# Designing a minibinder against a Pseudomonas reactive intermediate/imine deaminase

Our target was a reactive intermediate/imine deaminase from Pseudomonas: MAGNQTGAIQLISTANAAAPGGHYAQAVVHQGVLYVSGQLPIRADGVHSADQSFEVQAAIALDNLVAILGAAGRSTRDLLKVTVYVAGIEHWPAFDQIYARYLGEHRPARAVVPVPALHHGYLIEIEAMALATG

The starting design was a 65-residue minibinder: SFGLSDEDFAYFFGIIERRYFEVKPEYEGAAAEDRNSDEYKWAKQLYKLNERWYRELKAELEARQ

The two are predicted to dock like this:
């Protein structure tokens, strides 16, 4: 396969999630694990949402995560670990409500970490690890 | 209901609507293949959760118009 070798680090890329804003991949695969870079609430078309409510931002970040999982042939069912950074612990209840709709009954390992600030003034960033083929 | 502006609510609803229409065919495909599989059980619970939420948010969208 072009750009991939057995045992190498495989890059995942999709136009259905926000393009990387720096020197990183949307996700990488190695030894059966998918590592998803931190997803900010940037829409797949590059439009920023930092002026929108937390609920909109959370849904966009989760949509980016789902799109990247899908590009790897996976879904939220395959999540192993989810780490969520929130600018304000007061957002936890709204996050939990929205997050549950993406995960259903699946319960990966999770941390929700309050932080003083996120890039571009965002309220949420999500990184994850998931099962992968290969 | 969320305490969102009508504009932000419409954006939020659009995202949830897109998600519902993504999970629905996954459920229908799994149901056609094997109704005893773990894949079907997963797809069913996720579909039902998202269908309920879509219905509730759609009703709220219409009430805001």
């Amino acid at each position: 396969m072009a750009g991939n070798q057995t045992g190498a680090i495989q890059l995942i890329s999709t136009a259905n999630a926000a393009a990387p804003g720096g020197h990183y991949a949307q996700a990488v695969v190695h030894q059966g694990v998918l590592y998803v870079s931190g997803q900010l609430p940037i829409r797949a078309d590059g439009v920023h949402s930092a002026d929108q409510s937390f609920e909109v931002q959370a849904a966009i970040a989760l949509d980016n995560l789902v799109a990247i999982l899908g590009a790897a042939g996976r879904s939220t069912r395959d999540l192993l670990k989810v780490t969520v950074y929130v600018a304000g612990i007061e957002h936890w209840p709204a996050f939990d409500q929205i997050y549950a709709r993406y995960l259903g009954e699946h319960r990966p390992a999770r941390a929700v970490v309050p932080v003083p600030a996120l890039h571009h003034g965002y309220l949420i960033e999500i990184e994850a690890m998931a099962l992968a083929t290969g | 209901s969320f305490g969102l502006s009508d504009e932000d609510f419409a954006y939020f609803f659009g995202i949830i609507e897109r998600r519902y229409f993504e999970v629905k065919p996954e459920y229908e495909g799994a149901a056609a293949e094997d109704r005893n599989s773990d894949e079907y059980k997963w797809a069913k619970q996720l579909y039902k959760l998202n269908e309920r939420w879509y219905r509730e948010l759609k009703a709220e969208l219409e009430a805001r118009q």

The site on the target combined a hydrophobic helical patch, made of V56, A59, I60, I98 and Y102, with charged neighbours such as E55, D63, R77 and R101, and a loop from G104 to H106. The binder met it with an opening loop and two helices. All structures and binding outcomes here were estimated by computation, and none was measured.

Step 1. We began with D8E in the binder's first helix, where the aspartate hydrogen-bonded to target Q52 and the S53 backbone and lay against V56. The swap was expected to make little difference, and the start remained the running best. Glutamate only grazed target S53 and V56, suggesting that the original hydrogen bonds mattered little or were offset by shifts elsewhere.

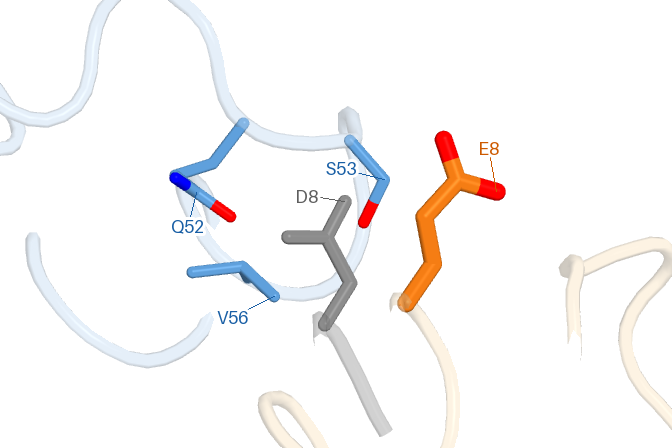
D8E is shown with the old side chain in gray, the new one in orange, and target Q52, S53 and V56 in blue. Dashes in these pictures mark polar contacts in a single prediction; only those that persist from model to model count as bonds in the text.

Step 2. Next came F12M/I15E/Q45R/N50S. Binder F12 and I15 covered the hydrophobic patch, while Q45 and N50, in the second helix, hydrogen-bonded to the target backbone at E105 and R101. This set was expected to hurt badly and was dropped. No reliable binding pose emerged. Placing a charge against target A59 and I60 was a plausible cost, though no swap was isolated.

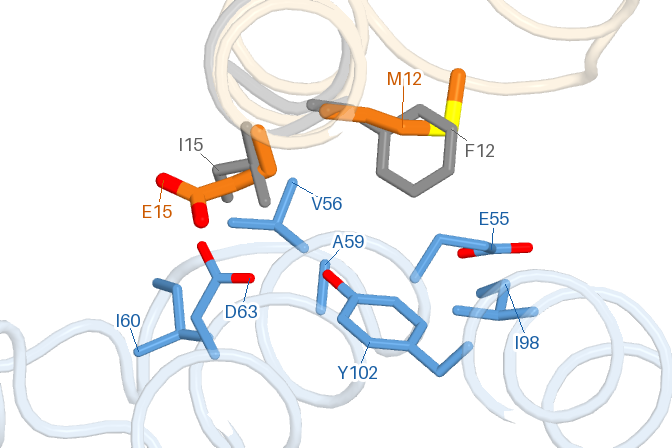
F12M and I15E are overlaid on the earlier pose, near target V56, A59, I60 and I98.

Step 3. E39W replaced a second-helix glutamate that formed a salt bridge with target R77. It was expected to hurt severely, so E39 stayed. The variant could not be placed with confidence; perhaps a bulky, uncharged ring fitted poorly at this polar edge.

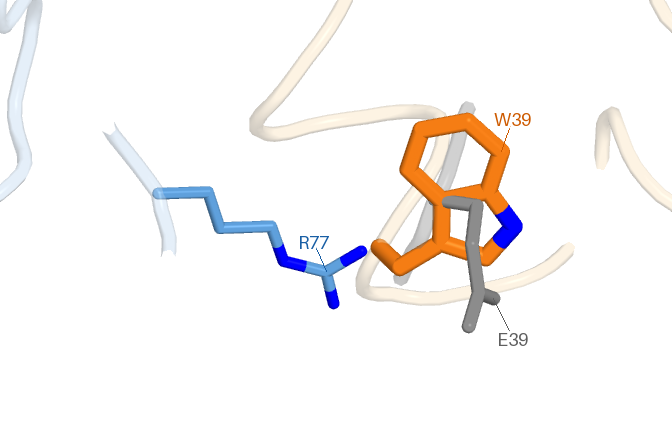
E39W is overlaid on the earlier pose beside target R77.

Step 4. In R18Y/D38G/L46M/L49K, binder R18 had paired with target D63, and L49 had rested on target R101. Binder D38 and L46 had only brushed the target, at R77 and along R101 to G104 respectively. Together the swaps were expected to hurt a great deal, and none was kept. The pose was uncertain, but losing a salt bridge and bringing lysine near an arginine could both have contributed.

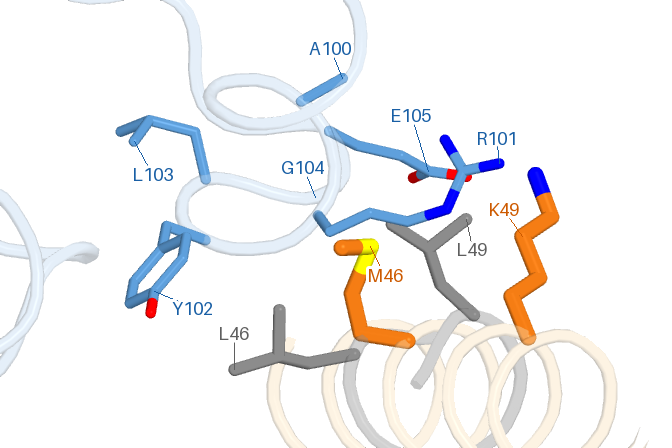
L49K and L46M are overlaid on the earlier pose, along target A100 to E105.

Step 5. F2Y added a hydroxyl to a ring in the binder's opening loop that leaned on target E55. The swap was expected to help greatly, and it became the running best. The tyrosine lay against target Q97, while binder W53 reached target Y102 and binder E56 formed a salt bridge with target R101. Some contacts disappeared, including the hydrogen bond from binder N50. The more polar ring may have suited the glutamine and settled the binder differently.

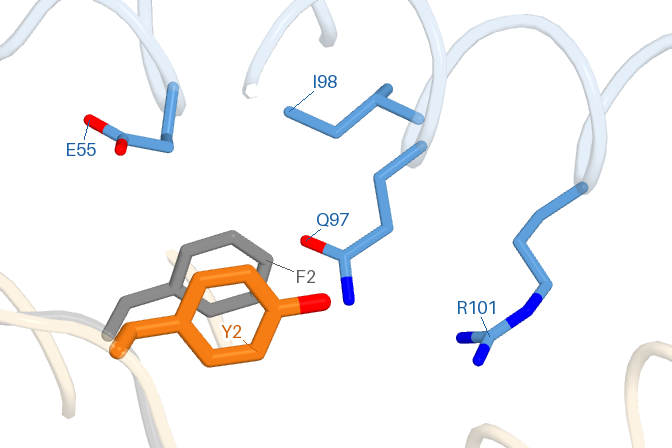
F2Y is shown with target E55, Q97, I98 and R101.

Step 6. Y2Q/F12L/E39Y/W42Q changed that tyrosine beside target Q97, the phenylalanine on the hydrophobic patch, the glutamate paired with target R77, and a second-helix tryptophan against target T76, R77 and H106. Expected to hurt heavily, the combination was discarded. It gave no dependable pose, possibly because too much of the existing aromatic packing went at once.

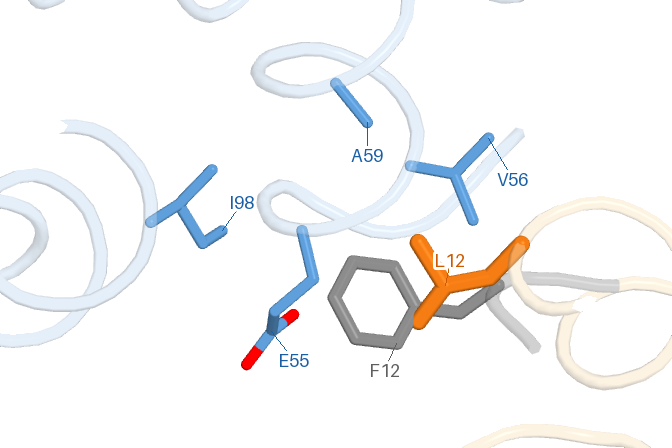
F12L is shown with target E55, V56, A59 and I98.

Step 7. R19M/W42E altered the same tryptophan, along with a first-helix arginine that touched target Y102 and hydrogen-bonded to its backbone. The pair was expected to hurt sharply, leaving the running best unchanged. Its contacts could not be trusted, but methionine could not have offered arginine's hydrogen bond, nor glutamate tryptophan's broad face. Either loss might have mattered.

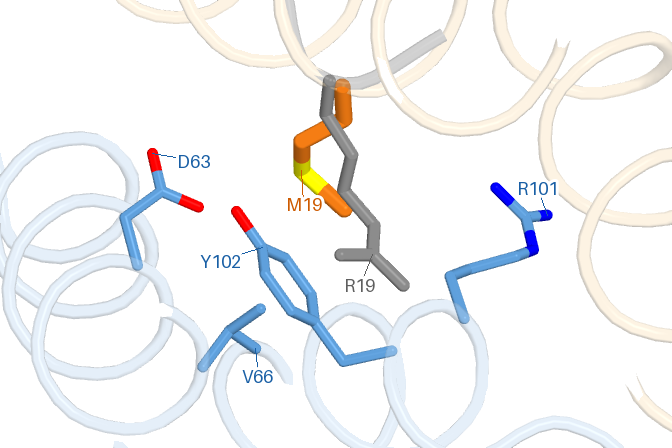
R19M is overlaid on the earlier pose, near target D63, V66, R101 and Y102.

Step 8. P25A/Q45N combined a first-helix proline, which had no lasting target contact, with the glutamine bonded to the backbone of target E105. This was expected to help, and both swaps joined Y2 in the running best. The shorter asparagine still touched target E105, without that bond, and binder N50 regained its bond to the target R101 backbone. A better fit at the loop or a steadier helix with alanine could have been responsible.

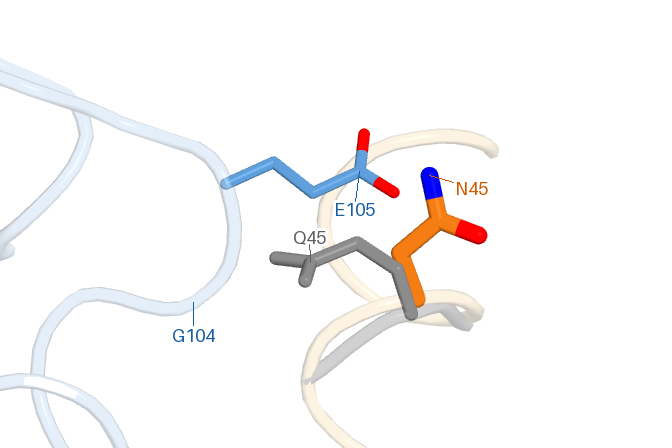
Q45N is shown with target G104 and E105.

Step 9. G14A/E26N changed first-helix residues that made no consistent contact with the target. The expected effect was about neutral, and neither was adopted. The new residues also stayed clear of the target, which probably explained the result.

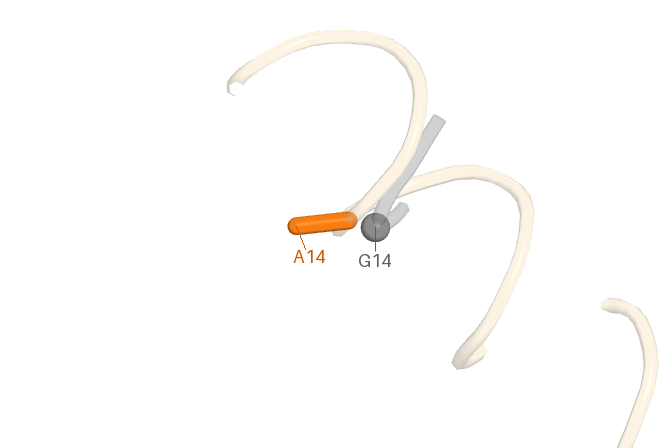
G14A is shown with no target residue close enough to draw.

Step 10. E39D shortened the binder glutamate, which by now touched target R77 without a salt bridge. It was expected neither to help nor to hurt, so E39 remained. Aspartate restored the bridge, suggesting that this pairing added little and that the earlier trouble with tryptophan involved more than a lost charge.

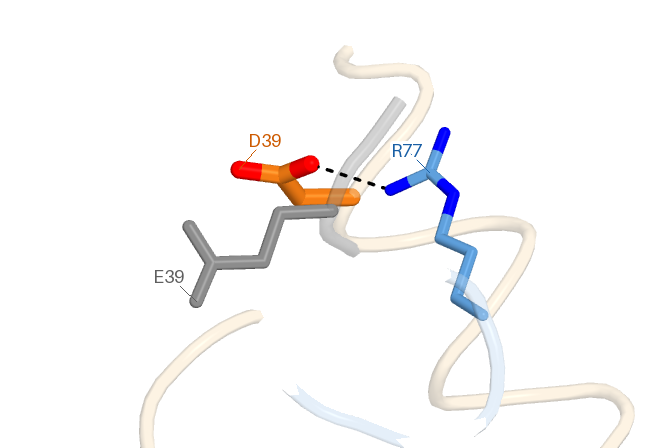
E39D is shown beside target R77.

Step 11. Then came D8E/E39D/N50W/W53Q. Binder D8 and E39 touched target S53 and R77 respectively, binder N50 bonded to the target R101 backbone, and binder W53 lay across target I98, R101 and Y102. The set was expected to hurt considerably and was left behind. No convincing pose was found. Since the acidic swaps had each been neutral alone, suspicion fell on positions 50 and 53.

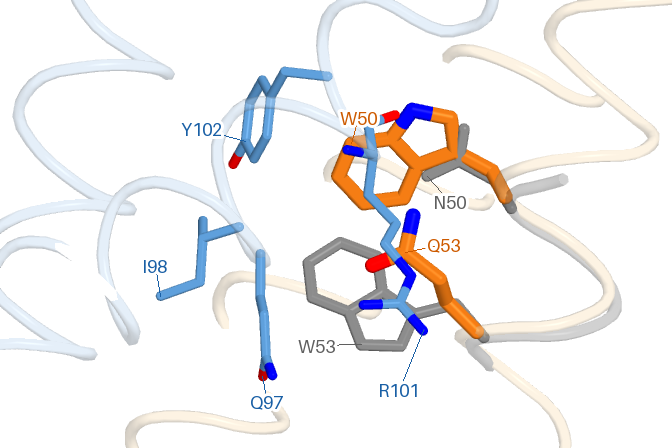
W53Q and N50W are overlaid on the earlier pose, near target Q97, I98, R101 and Y102.

Step 12. W53I changed only that second-helix tryptophan over target I98, R101 and Y102. By itself it was expected to hurt greatly, and W53 was retained. The binder's placement became unreliable. Hydrophobicity alone was apparently insufficient: isoleucine probably lacked the reach and flat surface to span these side chains.

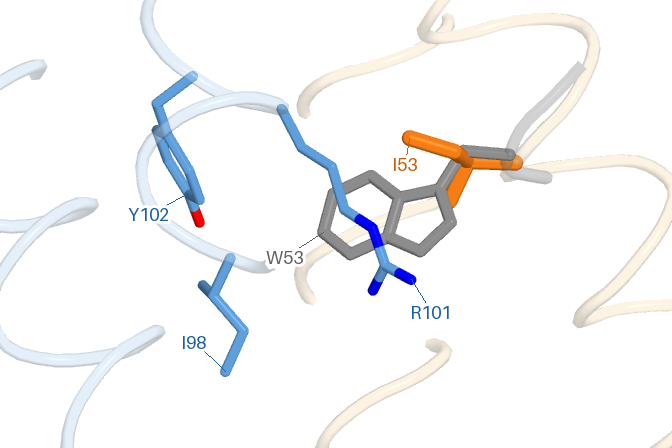
W53I is shown with target I98, R101 and Y102.

Step 13. D8E/R19H/W42F/R52A spanned both helices. Binder D8 touched target S53, binder R19 bonded to the target Y102 backbone, and binder W42 met target R77 and H106; binder R52 had no regular partner. The combination was expected to help, and all four swaps entered the running best. H19 stayed against target Y102 but bonded to the R101 backbone, while F42 added target L103 to its neighbours. E8 only skimmed the target, and A52 stayed clear. Smaller side chains may have let the helices sit closer, since binder I15 and L46 gained contacts with target V56 and Y102 respectively, but no single swap could take the credit.

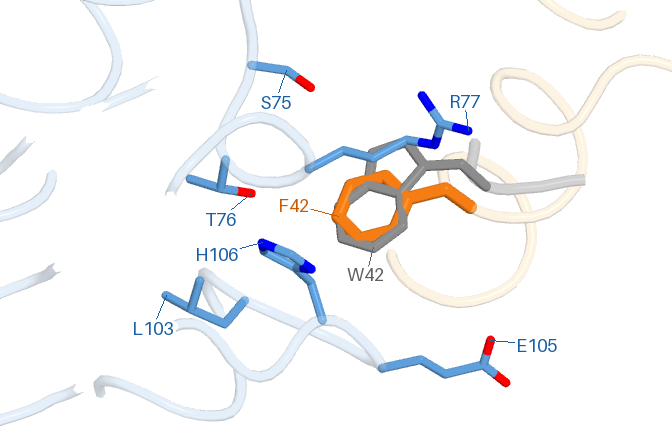
W42F is shown with target T76, R77, L103 and H106.

Step 14. E22N/E51L replaced a glutamate in each helix, neither in steady contact with the target. Binding was expected to stay much the same, and the running best stood. Neither replacement engaged the target. Binder H19, F42 and L46 lost contacts they had just gained, so those particular contacts did not readily explain the outcomes.

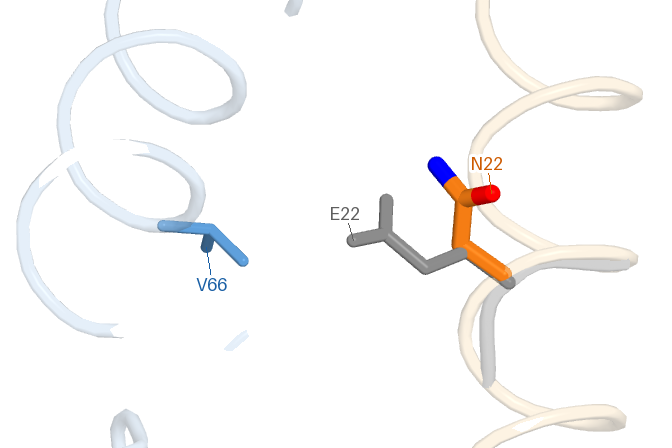
E22N is shown near target V66.

Step 15. In L4F/E8F/F42W/L46F, binder L4 in the loop and E8 had lightly touched the target around S53. Binder F42 had sat against target R77, L103 and H106, and binder L46 against target Y102. These swaps were expected to hurt badly and were not kept. No trustworthy pose resulted. Every side chain grew, making crowding plausible, although tryptophan at 42 had been accommodated earlier.

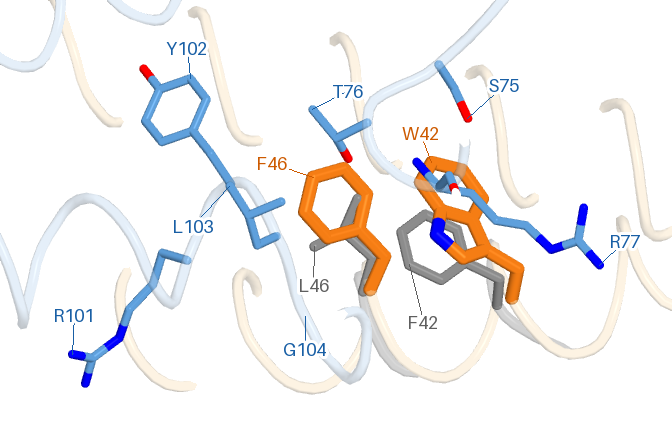
F42W and L46F are overlaid on the earlier pose, near target R77, R101, Y102 and L103.

Step 16. F12L/L49W changed the binder ring against target E55, V56 and I98, and the leucine on target R101. The pair was expected to hurt severely and was set aside. L12 kept target E55 and V56 but lost I98, while W49 touched target A100 as well as R101. Poorer filling of the hydrophobic patch seemed a likely cause, though the added bulk at 49 could not be excluded.

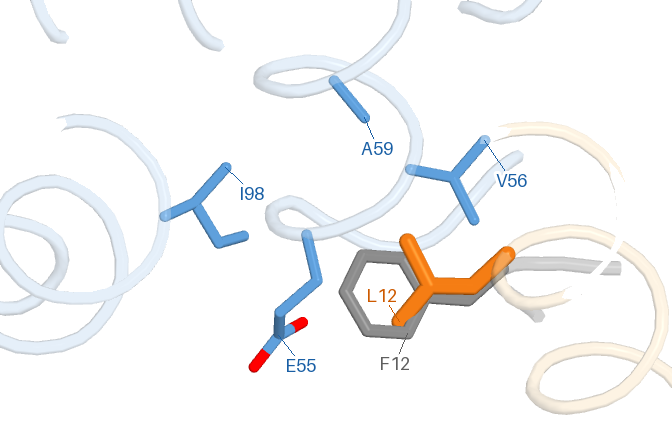
F12L is shown among target E55, V56, A59 and I98.

The best design overall came from step 13: SYGLSDEEFAYFFGIIERHYFEVKAEYEGAAAEDRNSDEYKFAKNLYKLNEAWYRELKAELEARQ

It carried F2Y/D8E/R19H/P25A/W42F/Q45N/R52A, which together were expected to help greatly relative to the start. In its confidently predicted interface, binder Y2 lay against target E55 rather than Q97, binder Y11 hydrogen-bonded to target R43, and binder N45 hydrogen-bonded to the side chain and backbone of target E105.

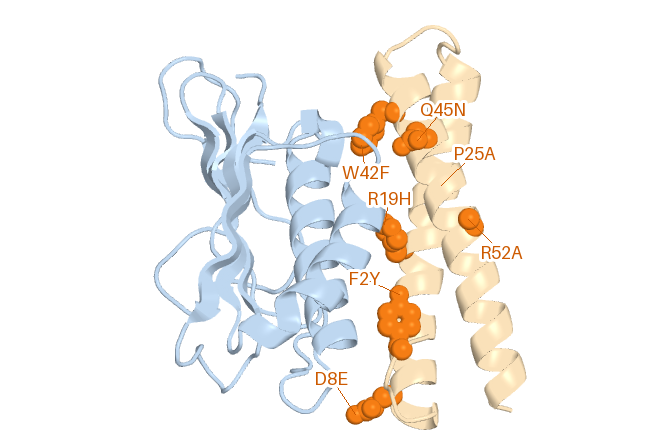
The whole final complex is shown with the target in pale blue, the binder in pale orange, and side chains that differ from the start as orange spheres.

So what did this target want from a binder? The predictions favored a hydrophobic centre, with binder F12 and I15 covering target V56, A59, I60 and I98, and a broad tryptophan at 53 against target I98 and R101. That tryptophan and tyrosine at binder position 2 had the clearest support from single swaps. Around them, the favored design placed phenylalanine at 42 and leucines at 46 and 49, while H19, N45 and N50 offered polar groups to the target backbone, although the evidence for these came from combined swaps. Either acidic residue served at binder positions 8 and 39. The predictions argued against tryptophan at 39 and isoleucine at 53 and, with less certainty about the culprit, against combinations that removed the ring at 12, put a charge at 15 or 49, made 42 polar, or crowded larger rings into 46, 49 or 50.